Student: The target is a B box-type domain-containing protein from the mussel Mytilus, possibly just one domain of it. Its sequence is: MATSSHSCGVCDARHINKPSTIWCTECDEGLCTECREHHSLSKGTRNHKVIPITEYTKLPADALKISQNCSKHNEKFQIYCQKHECPCCSKCIVESHKECHDIVNLDDVILNSKTSNALCEIEETLVEVAENLKNIREHQQDNLLTLKERRNEIEEEIKKTRIKLNNRLDKLQKYLIKQLN

The starting design is a 65-residue minibinder: MKEFLYEMYETIEAAQEKLLEKAKKLDDDGNDEEARNLRIIVNLIFFLLKQAFFKFVEKVIEEEQ

A model of the two together, with the target as the first chain:
């Protein structure tokens, strides 16, 4: 279908195709209405942030969507390693950061932010980045369309030139045959 | 190729540097804990953004092949 309907990830794991009605940003998956109810009641997932699927589909292309989960372990980032300047899940600490001592709990950093002014400046900067990236992407798409059009024009010119050359060769062949006779 | 990919990355990098400079001003003013927290938040957000950007770059490169 041209309109992308996101399937419920839980039902898909059971080989049942049901459309999503919400998106869970923490699980990075869509959920149908039935699975949404279970999600909202389960102790492990009831506090997850969910948005309507219609809001999720309004987001930019998937390539620029930000995940709060570690790509290695698919667990939420909870810890920040200052030595490596990267966020970590609990499994990352055990596997790769065992020797790192300068580790900070991300929830504490967020709570200890002293100024909404700093968060406002970050938000404004991110809005500017998103707009600039969108403009760069649109310009690149326009350039690709222009190149495709120019390529088609060149191909038509080559076809015309080939026809002209073949016609000239046909004329020469007829002339040469006539001279033999 | 990929002048637009380079432009996108530069846009991201410049934004991070701009925000980190604000953290340096907080350090200079003696607000060390606030500066530390701002640096962590900025580095976290831009780590995630750069990760998403590089996945986008991989996708662009694969489509050309």
């Amino acid at each position: 279908m041209a309109t992308s309907s996101h399937s419920c990830g839980v039902c898909d794991a059971r080989h049942i195709n049901k459309p999503s009605t919400i998106w869970c940003t923490e699980c990075d998956e869509g959920l149908c209405t039935e699975c949404r109810e279970h999600h909202s009641l389960s102790k492990g997932t009831r506090n997850h942030k969910v948005i309507p699927i219609t809001e999720y589909t309004k987001l930019p292309a998937d390539a620029l969507k930000i995940s709060q989960n570690c790509s290695k372990h698919n667990e939420k980032f909870q810890i920040y390693c200052q030595k490596h300047e990267c966020p970590c899940c609990s499994k990352c600490i055990v596997e790769s950061h065992k020797e790192c001592h300068d580790i900070v709990n991300l929830d504490d950093v967020i709570l200890n932010s002293k100024t909404s002014n700093a968060l406002c400046e970050i938000e404004e900067t991110l809005v500017e980045v998103a707009e600039n990236l969108k403009n760069i992407r649109e310009h690149q798409q326009d350039n690709l369309l222009t190149l495709k059009e120019r390529r088609n024009e060149i191909e038509e010119e080559i076809k015309k030139t080939r026809i002209k050359l073949n016609n000239r060769l046909d004329k020469l062949q007829k002339y040469l045959i006539k001279q033999l006779n | 190729m990929k002048e637009f990919l380079y432009e996108m990355y530069e846009t991201i990098e410049a934004a991070q540097e701009k925000l980190l400079e604000k953290a340096k001003k907080l350090d200079d003013d003696g607000n060390d804990e606030e500066a530390r927290n701002l640096r962590i938040i900025v580095n976290l957000i831009f780590f995630l953004l750069k990760q998403a950007f590089f996945k986008f770059v991989e996708k662009v490169i694969e489509e050309e092949q």

Where does it sit?

Tutor: Its two helices lie along a helical stretch of the target bearing I122, L126, V129, L133 and I136. The second also reaches target F77, Y80, P87 and the loop around L64. Every structure and binding effect here is computed, not measured in a laboratory. Each design is compared with its parent, the best so far.

Student: What about R36M with A52S? Binder R36 grazes target Q82, D102 and V104, and A52 rests on target L64.

Tutor: Predicted binding is about the same, so the parent stays. S52 hydrogen-bonds to the backbone of target K65, but M36 only brushes Q82 and binder F56 leaves target A63. Gains and losses may cancel.

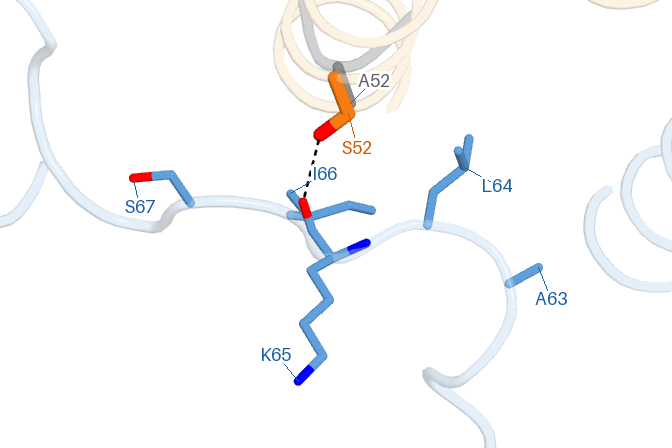
A52S near target L64, K65 and I66, with the old side chain gray, the new one orange and target residues blue. In every panel, a dashed line is a polar contact in that particular model; the text follows the consensus of the predictions, so the two can differ.

Student: And F4W, E7A and F56Y? Binder F4 lies against target I136 and Q140, E7 against I136, and F56 against A63 and R137.

Tutor: The model sees no real change, and none is kept. W4 holds the same partners, A7 only skims I136, and Y56 trades R137 for target L64. Both sites seem to accept another aromatic ring.

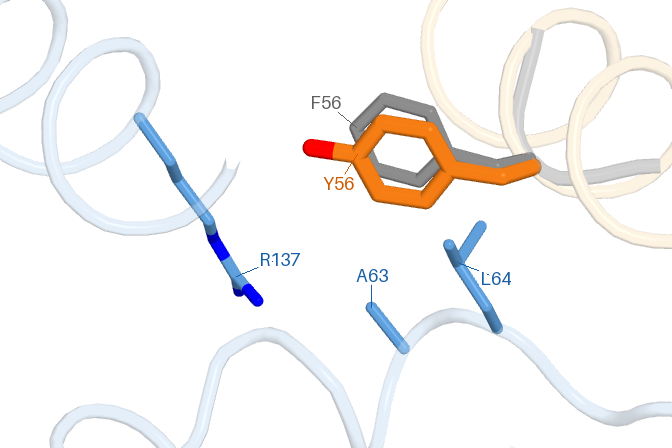
F56Y with target A63, L64 and R137, the old binder laid onto the new pose.

Student: Suppose F4N replaces that ring on target I136 and Q140, and F53W one that grazes target A63 and L64?

Tutor: This design is less likely to bind, by the model. N4 has no steady partner, W53 meets target K58 and L59, and the binder sits differently. Losing the hydrophobic cover over I136 may hurt, or the larger W53 may draw the binder away.

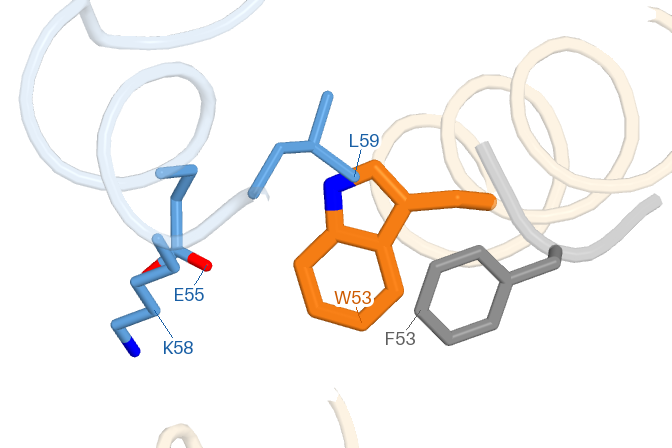
F53W with target E55, K58 and L59, the old binder laid onto the new pose.

Student: Binder I45 and F46 both press on target L126. What do I45V and F46H do?

Tutor: They are predicted to diminish binding sharply, with no reliable placement of the binder. Valine is shorter and histidine more polar, so together they probably leave that leucine poorly covered.

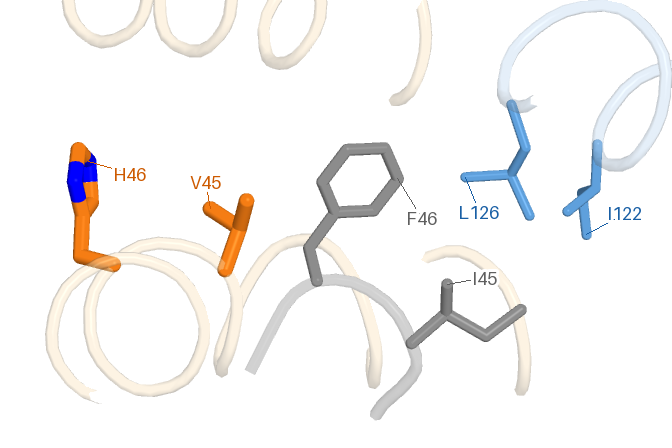
I45V and F46H near target I122 and L126, the variant laid onto the earlier design's pose.

Student: How about M8L with F47W? Binder M8 touches target L133 and I136, and F47 sits on target P87.

Tutor: By the model, this one is far less likely to bind, and its position is uncertain. Branched leucine may fit worse than flexible methionine, or tryptophan may crowd P87, but no contacts are available to tell.

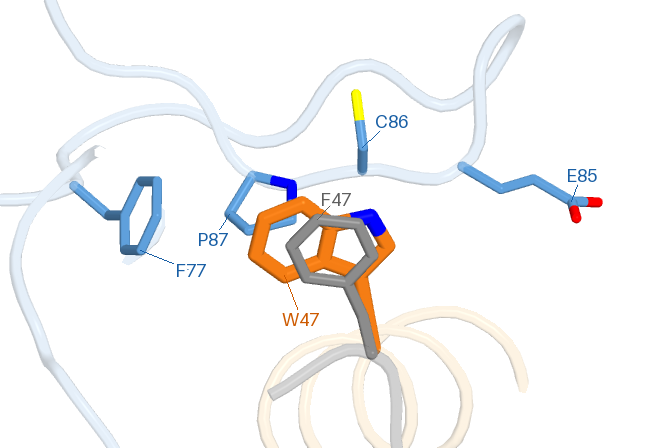
F47W near target F77, E85, C86 and P87.

Student: Take R36Q, I40T and F47I. Besides R36's light touch and F47 on target P87, this alters I40, which nestles among target Y80, Q82, V104 and V109.

Tutor: Predicted binding falls steeply, and no trustworthy complex emerges. A polar threonine in that largely hydrophobic nook is a plausible cause, though the other substitutions may contribute.

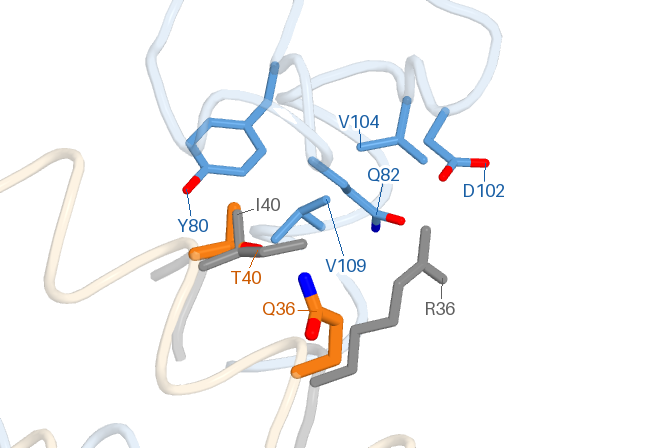
I40T and R36Q near target Y80, Q82, D102, V104 and V109.

Student: What of A15R, F47L and L49A? Binder A15 skims target T125 and V129, F47 covers P87, and L49 grazes I66 and V129.

Tutor: The design is much less likely to bind, by the model, which cannot settle on an arrangement. Arginine may be too large so near the target helix, and L49A may leave a gap. Neither is separated from F47L.

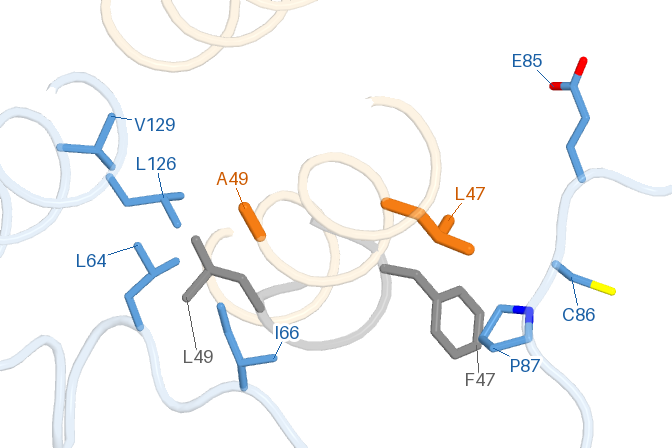
F47L and L49A near target L64, I66, P87, L126 and V129.

Student: And E7I, I12M and R36L? Binder E7 lies on target I136, I12 on L133, and R36 just reaches Q82, D102 and V104.

Tutor: These are predicted to diminish binding. I7 keeps I136 and L36 brushes Q82, but M12 has no steady contact. Contacts shift elsewhere too: binder N43 gains a hydrogen bond to target Y80, while M8 loses I136. Looser packing around L133 and I136 may outweigh the gains.

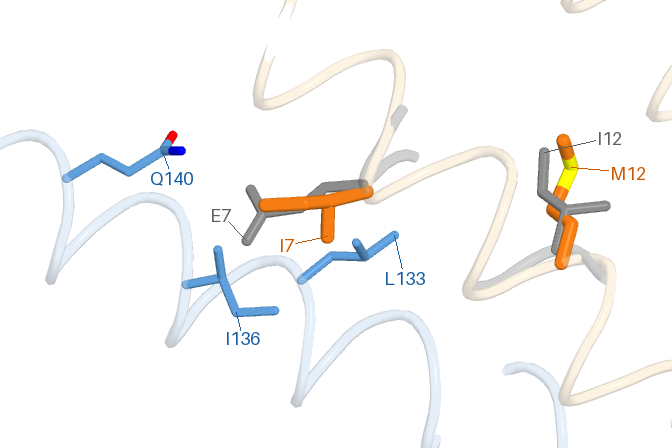
E7I and I12M with target L133, I136 and Q140, the old binder laid onto the new pose.

Student: What if R36D and F47S replace the arginine near target Q82 and the ring on target P87?

Tutor: Binding is less likely, by the model, so the starting design remains the parent. D36 loses touch and S47 only grazes target E85 and P87, although binder I41 gains target S113 and L44 gains Y80. Serine may cover too little, or aspartate may be unwelcome near target D102.

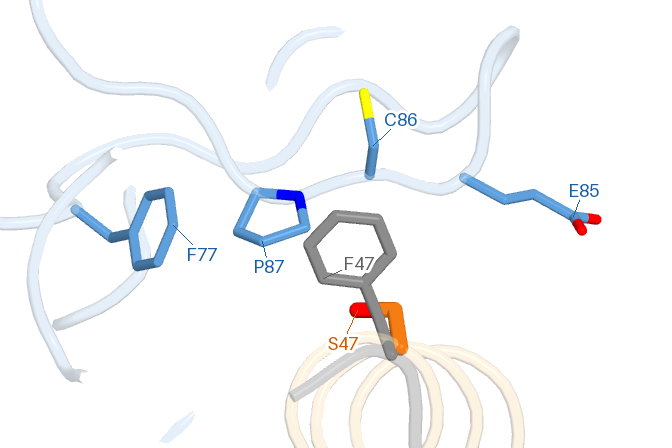
F47S near target F77, E85, C86 and P87.

Student: Consider A15G with L38F. Binder A15 is barely against target T125 and V129, and L38 leans on I122.

Tutor: The pair is predicted to boost binding, and this design becomes the parent. F38 spans target A118 and I122, while G15 remains a light contact. Binder T11 gains target N132, F47 gains F77, and N43 hydrogen-bonds to Y80. The ring plausibly fills space beside the small A118, though glycine may also let the helices settle.

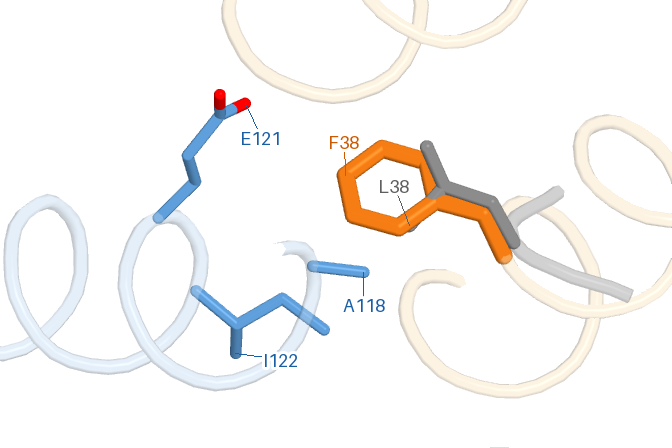
L38F near target A118, E121 and I122.

Student: Then N31K and F47T? Binder N31 is in a loop with no steady target contact, and F47 now touches target F77 and P87.

Tutor: This design is more likely to bind, by the model, and both substitutions carry forward. K31 remains unengaged. T47 keeps both partners, and binder L44 and Q51 now reach F77. Perhaps threonine covers the site while leaving its neighbors room.

The designs with tryptophan, isoleucine, leucine or serine here have other substitutions and a different parent, so they give no simple size rule, and K31 may share the credit.

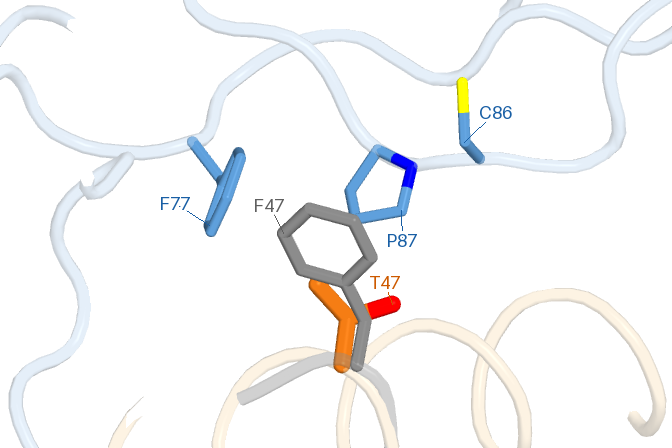
F47T near target F77, C86 and P87.

Student: What about F53L and F56K? In this parent, binder F53 grazes target L64 and F56 rests on it.

Tutor: Predicted binding drops, so neither stays. L53 has no steady partner, K56 turns to target D62, and binder T11 loses target V129. Uncovering L64 probably costs more than lysine gains beside an acidic residue.

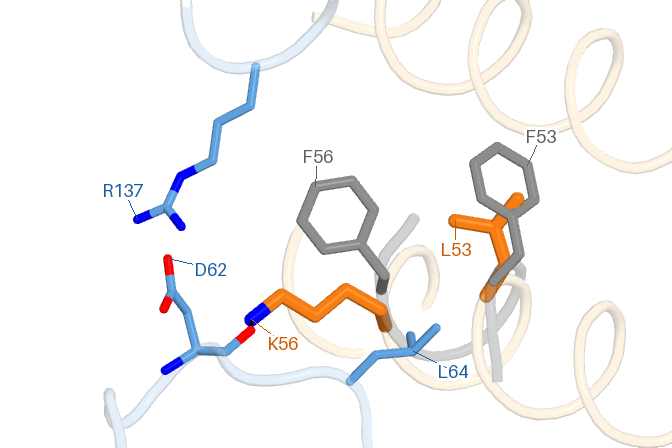
F56K and F53L near target D62, L64 and R137.

Student: And F4W with E7A on this parent, where binder F4 meets target I136 and Q140, and E7 meets I136?

Tutor: The design is about as likely to bind, by the model, and is not kept. W4 retains both partners while A7 hardly reaches I136. The glutamate seems dispensable, at least alongside tryptophan.

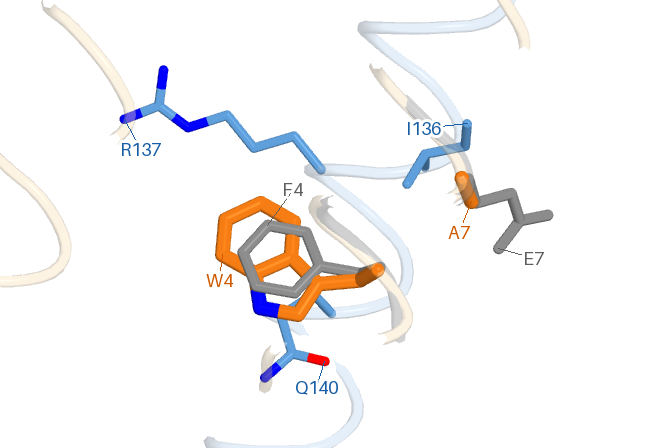
F4W and E7A near target I136, R137 and Q140.

Student: What if those residues, still on target I136 and Q140, undergo F4L and E7N instead?

Tutor: That is predicted to diminish binding. L4 still touches both, N7 only skims I136, and binder I12 loses target L133. Leucine may support this end of the helix less well than a broad ring, and asparagine is a poor helix former.

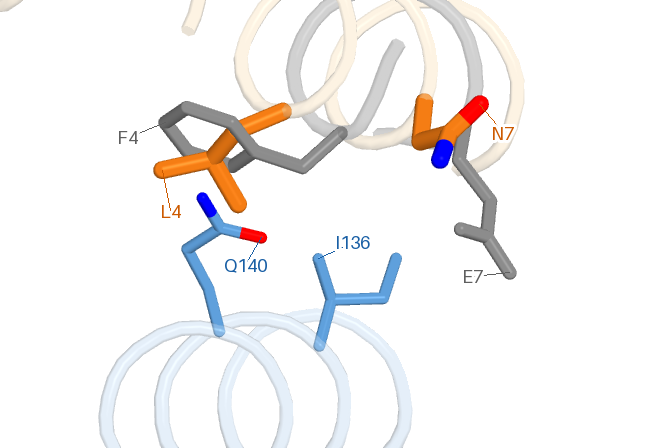
F4L and E7N near target I136 and Q140.

Student: How do M1S, F4W and L44Y fare? Binder M1 brushes target Q140, F4 covers I136 and Q140, and L44 sits among F77, P87 and L106.

Tutor: Together they are predicted to boost binding, giving a new parent. S1 has no steady contact and W4 keeps its partners. Y44 holds leucine's contacts and extends to target I110. Since F4W brings no gain in the earlier combinations, tyrosine filling this hydrophobic pocket is the likeliest reason, though it is not tested alone.

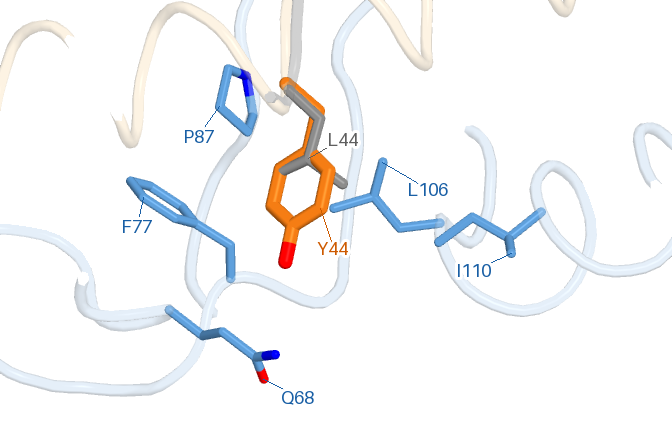
L44Y near target F77, P87, L106 and I110.

Student: And N37D with F56Y? Binder N37 touches target V109, and F56 lies on D62 and L64.

Tutor: Predicted binding holds level, and the parent stays. D37 keeps V109, Y56 keeps L64 but loses D62, and binder I40 gains target V104. Again, either ring seems adequate over L64.

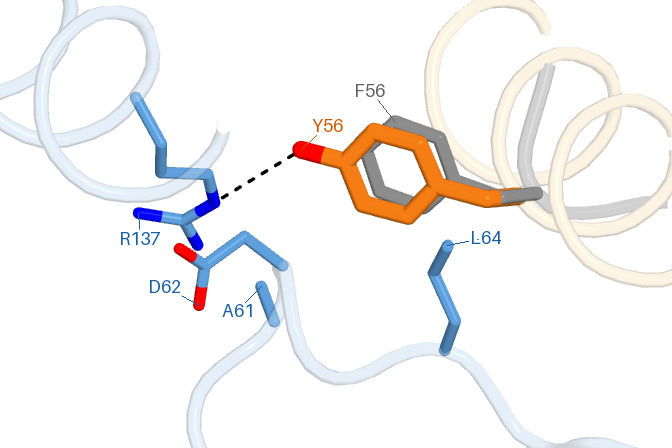
F56Y near target A61, D62, L64 and R137.

Student: What about E21D, A35G and F54N? None of those binder residues has a steady target contact.

Tutor: They make no clear difference to predicted binding and are left out. The new residues make no steady contacts either, which probably explains the tolerance.

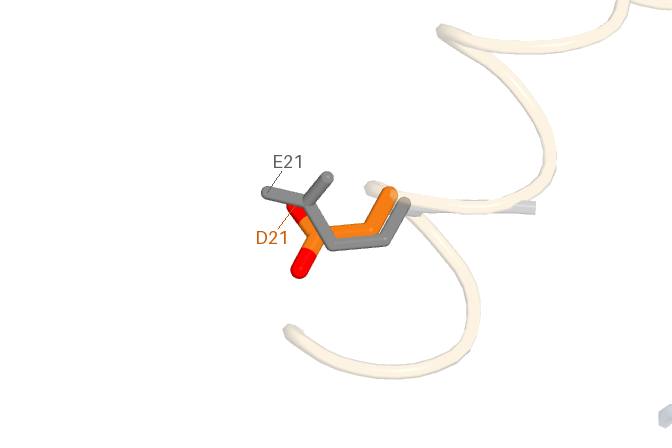
E21D, with no target residue close enough to be drawn.

Student: Take W4I, V42I and Q51N. Binder W4 covers target I136 and Q140, and V42 touches I122. Q51 lies against target S71 and F77, hydrogen-bonding to S71 and to the backbone of N69 and S71.

Tutor: By the model, this design is less likely to bind, so the parent stays. I4 loses I136, I42 keeps I122, and binder L19 gains target E121. N51 only grazes the loop and loses the hydrogen bonds, probably because it is a carbon shorter. Either loss could explain the decline.

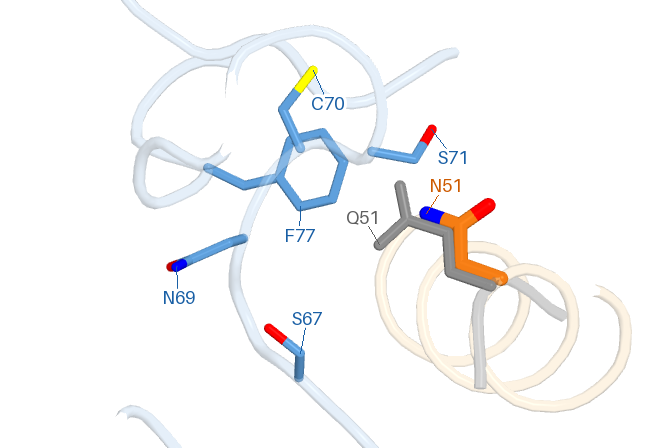
Q51N near target N69, C70, S71 and F77.

Student: Which design is best overall?

Tutor: The one carrying M1S, F4W, A15G, N31K, L38F, L44Y and F47T. By the model, it is far more likely to bind than the start, and its predicted interface is confident.

Its sequence is: SKEWLYEMYETIEAGQEKLLEKAKKLDDDGKDEEARNFRIIVNYIFTLLKQAFFKFVEKVIEEEQ

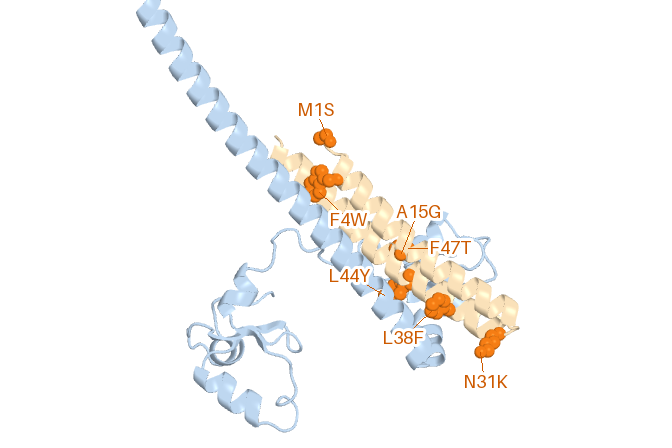
The whole final complex, with the target pale blue, the binder pale orange and side chains that differ from the start as orange spheres.

Student: So what does this target want from a binder?

Tutor: The predictions favor continuous hydrophobic cover along the target helix. That means an aromatic residue at binder position 4 over I136, M8 and I12 on L133, I45 and F46 on L126, and F38 across A118 and I122. Binder K18 adds a salt bridge to target E128.

Around target F77, Y80 and P87, they favor hydrophobic I40, a large Y44 reaching I110, and compact T47. Binder N43 and the long Q51 supply hydrogen bonds to target Y80 and the N69 to S71 loop, while an aromatic residue at binder position 56 covers target L64.

Most of this evidence comes from combined substitutions. With that caution, the predictions argue against removing the rings at binder positions 4 and 56, making 40 or 46 more polar, shortening 45 or 51, or putting a bulky charged residue at 15.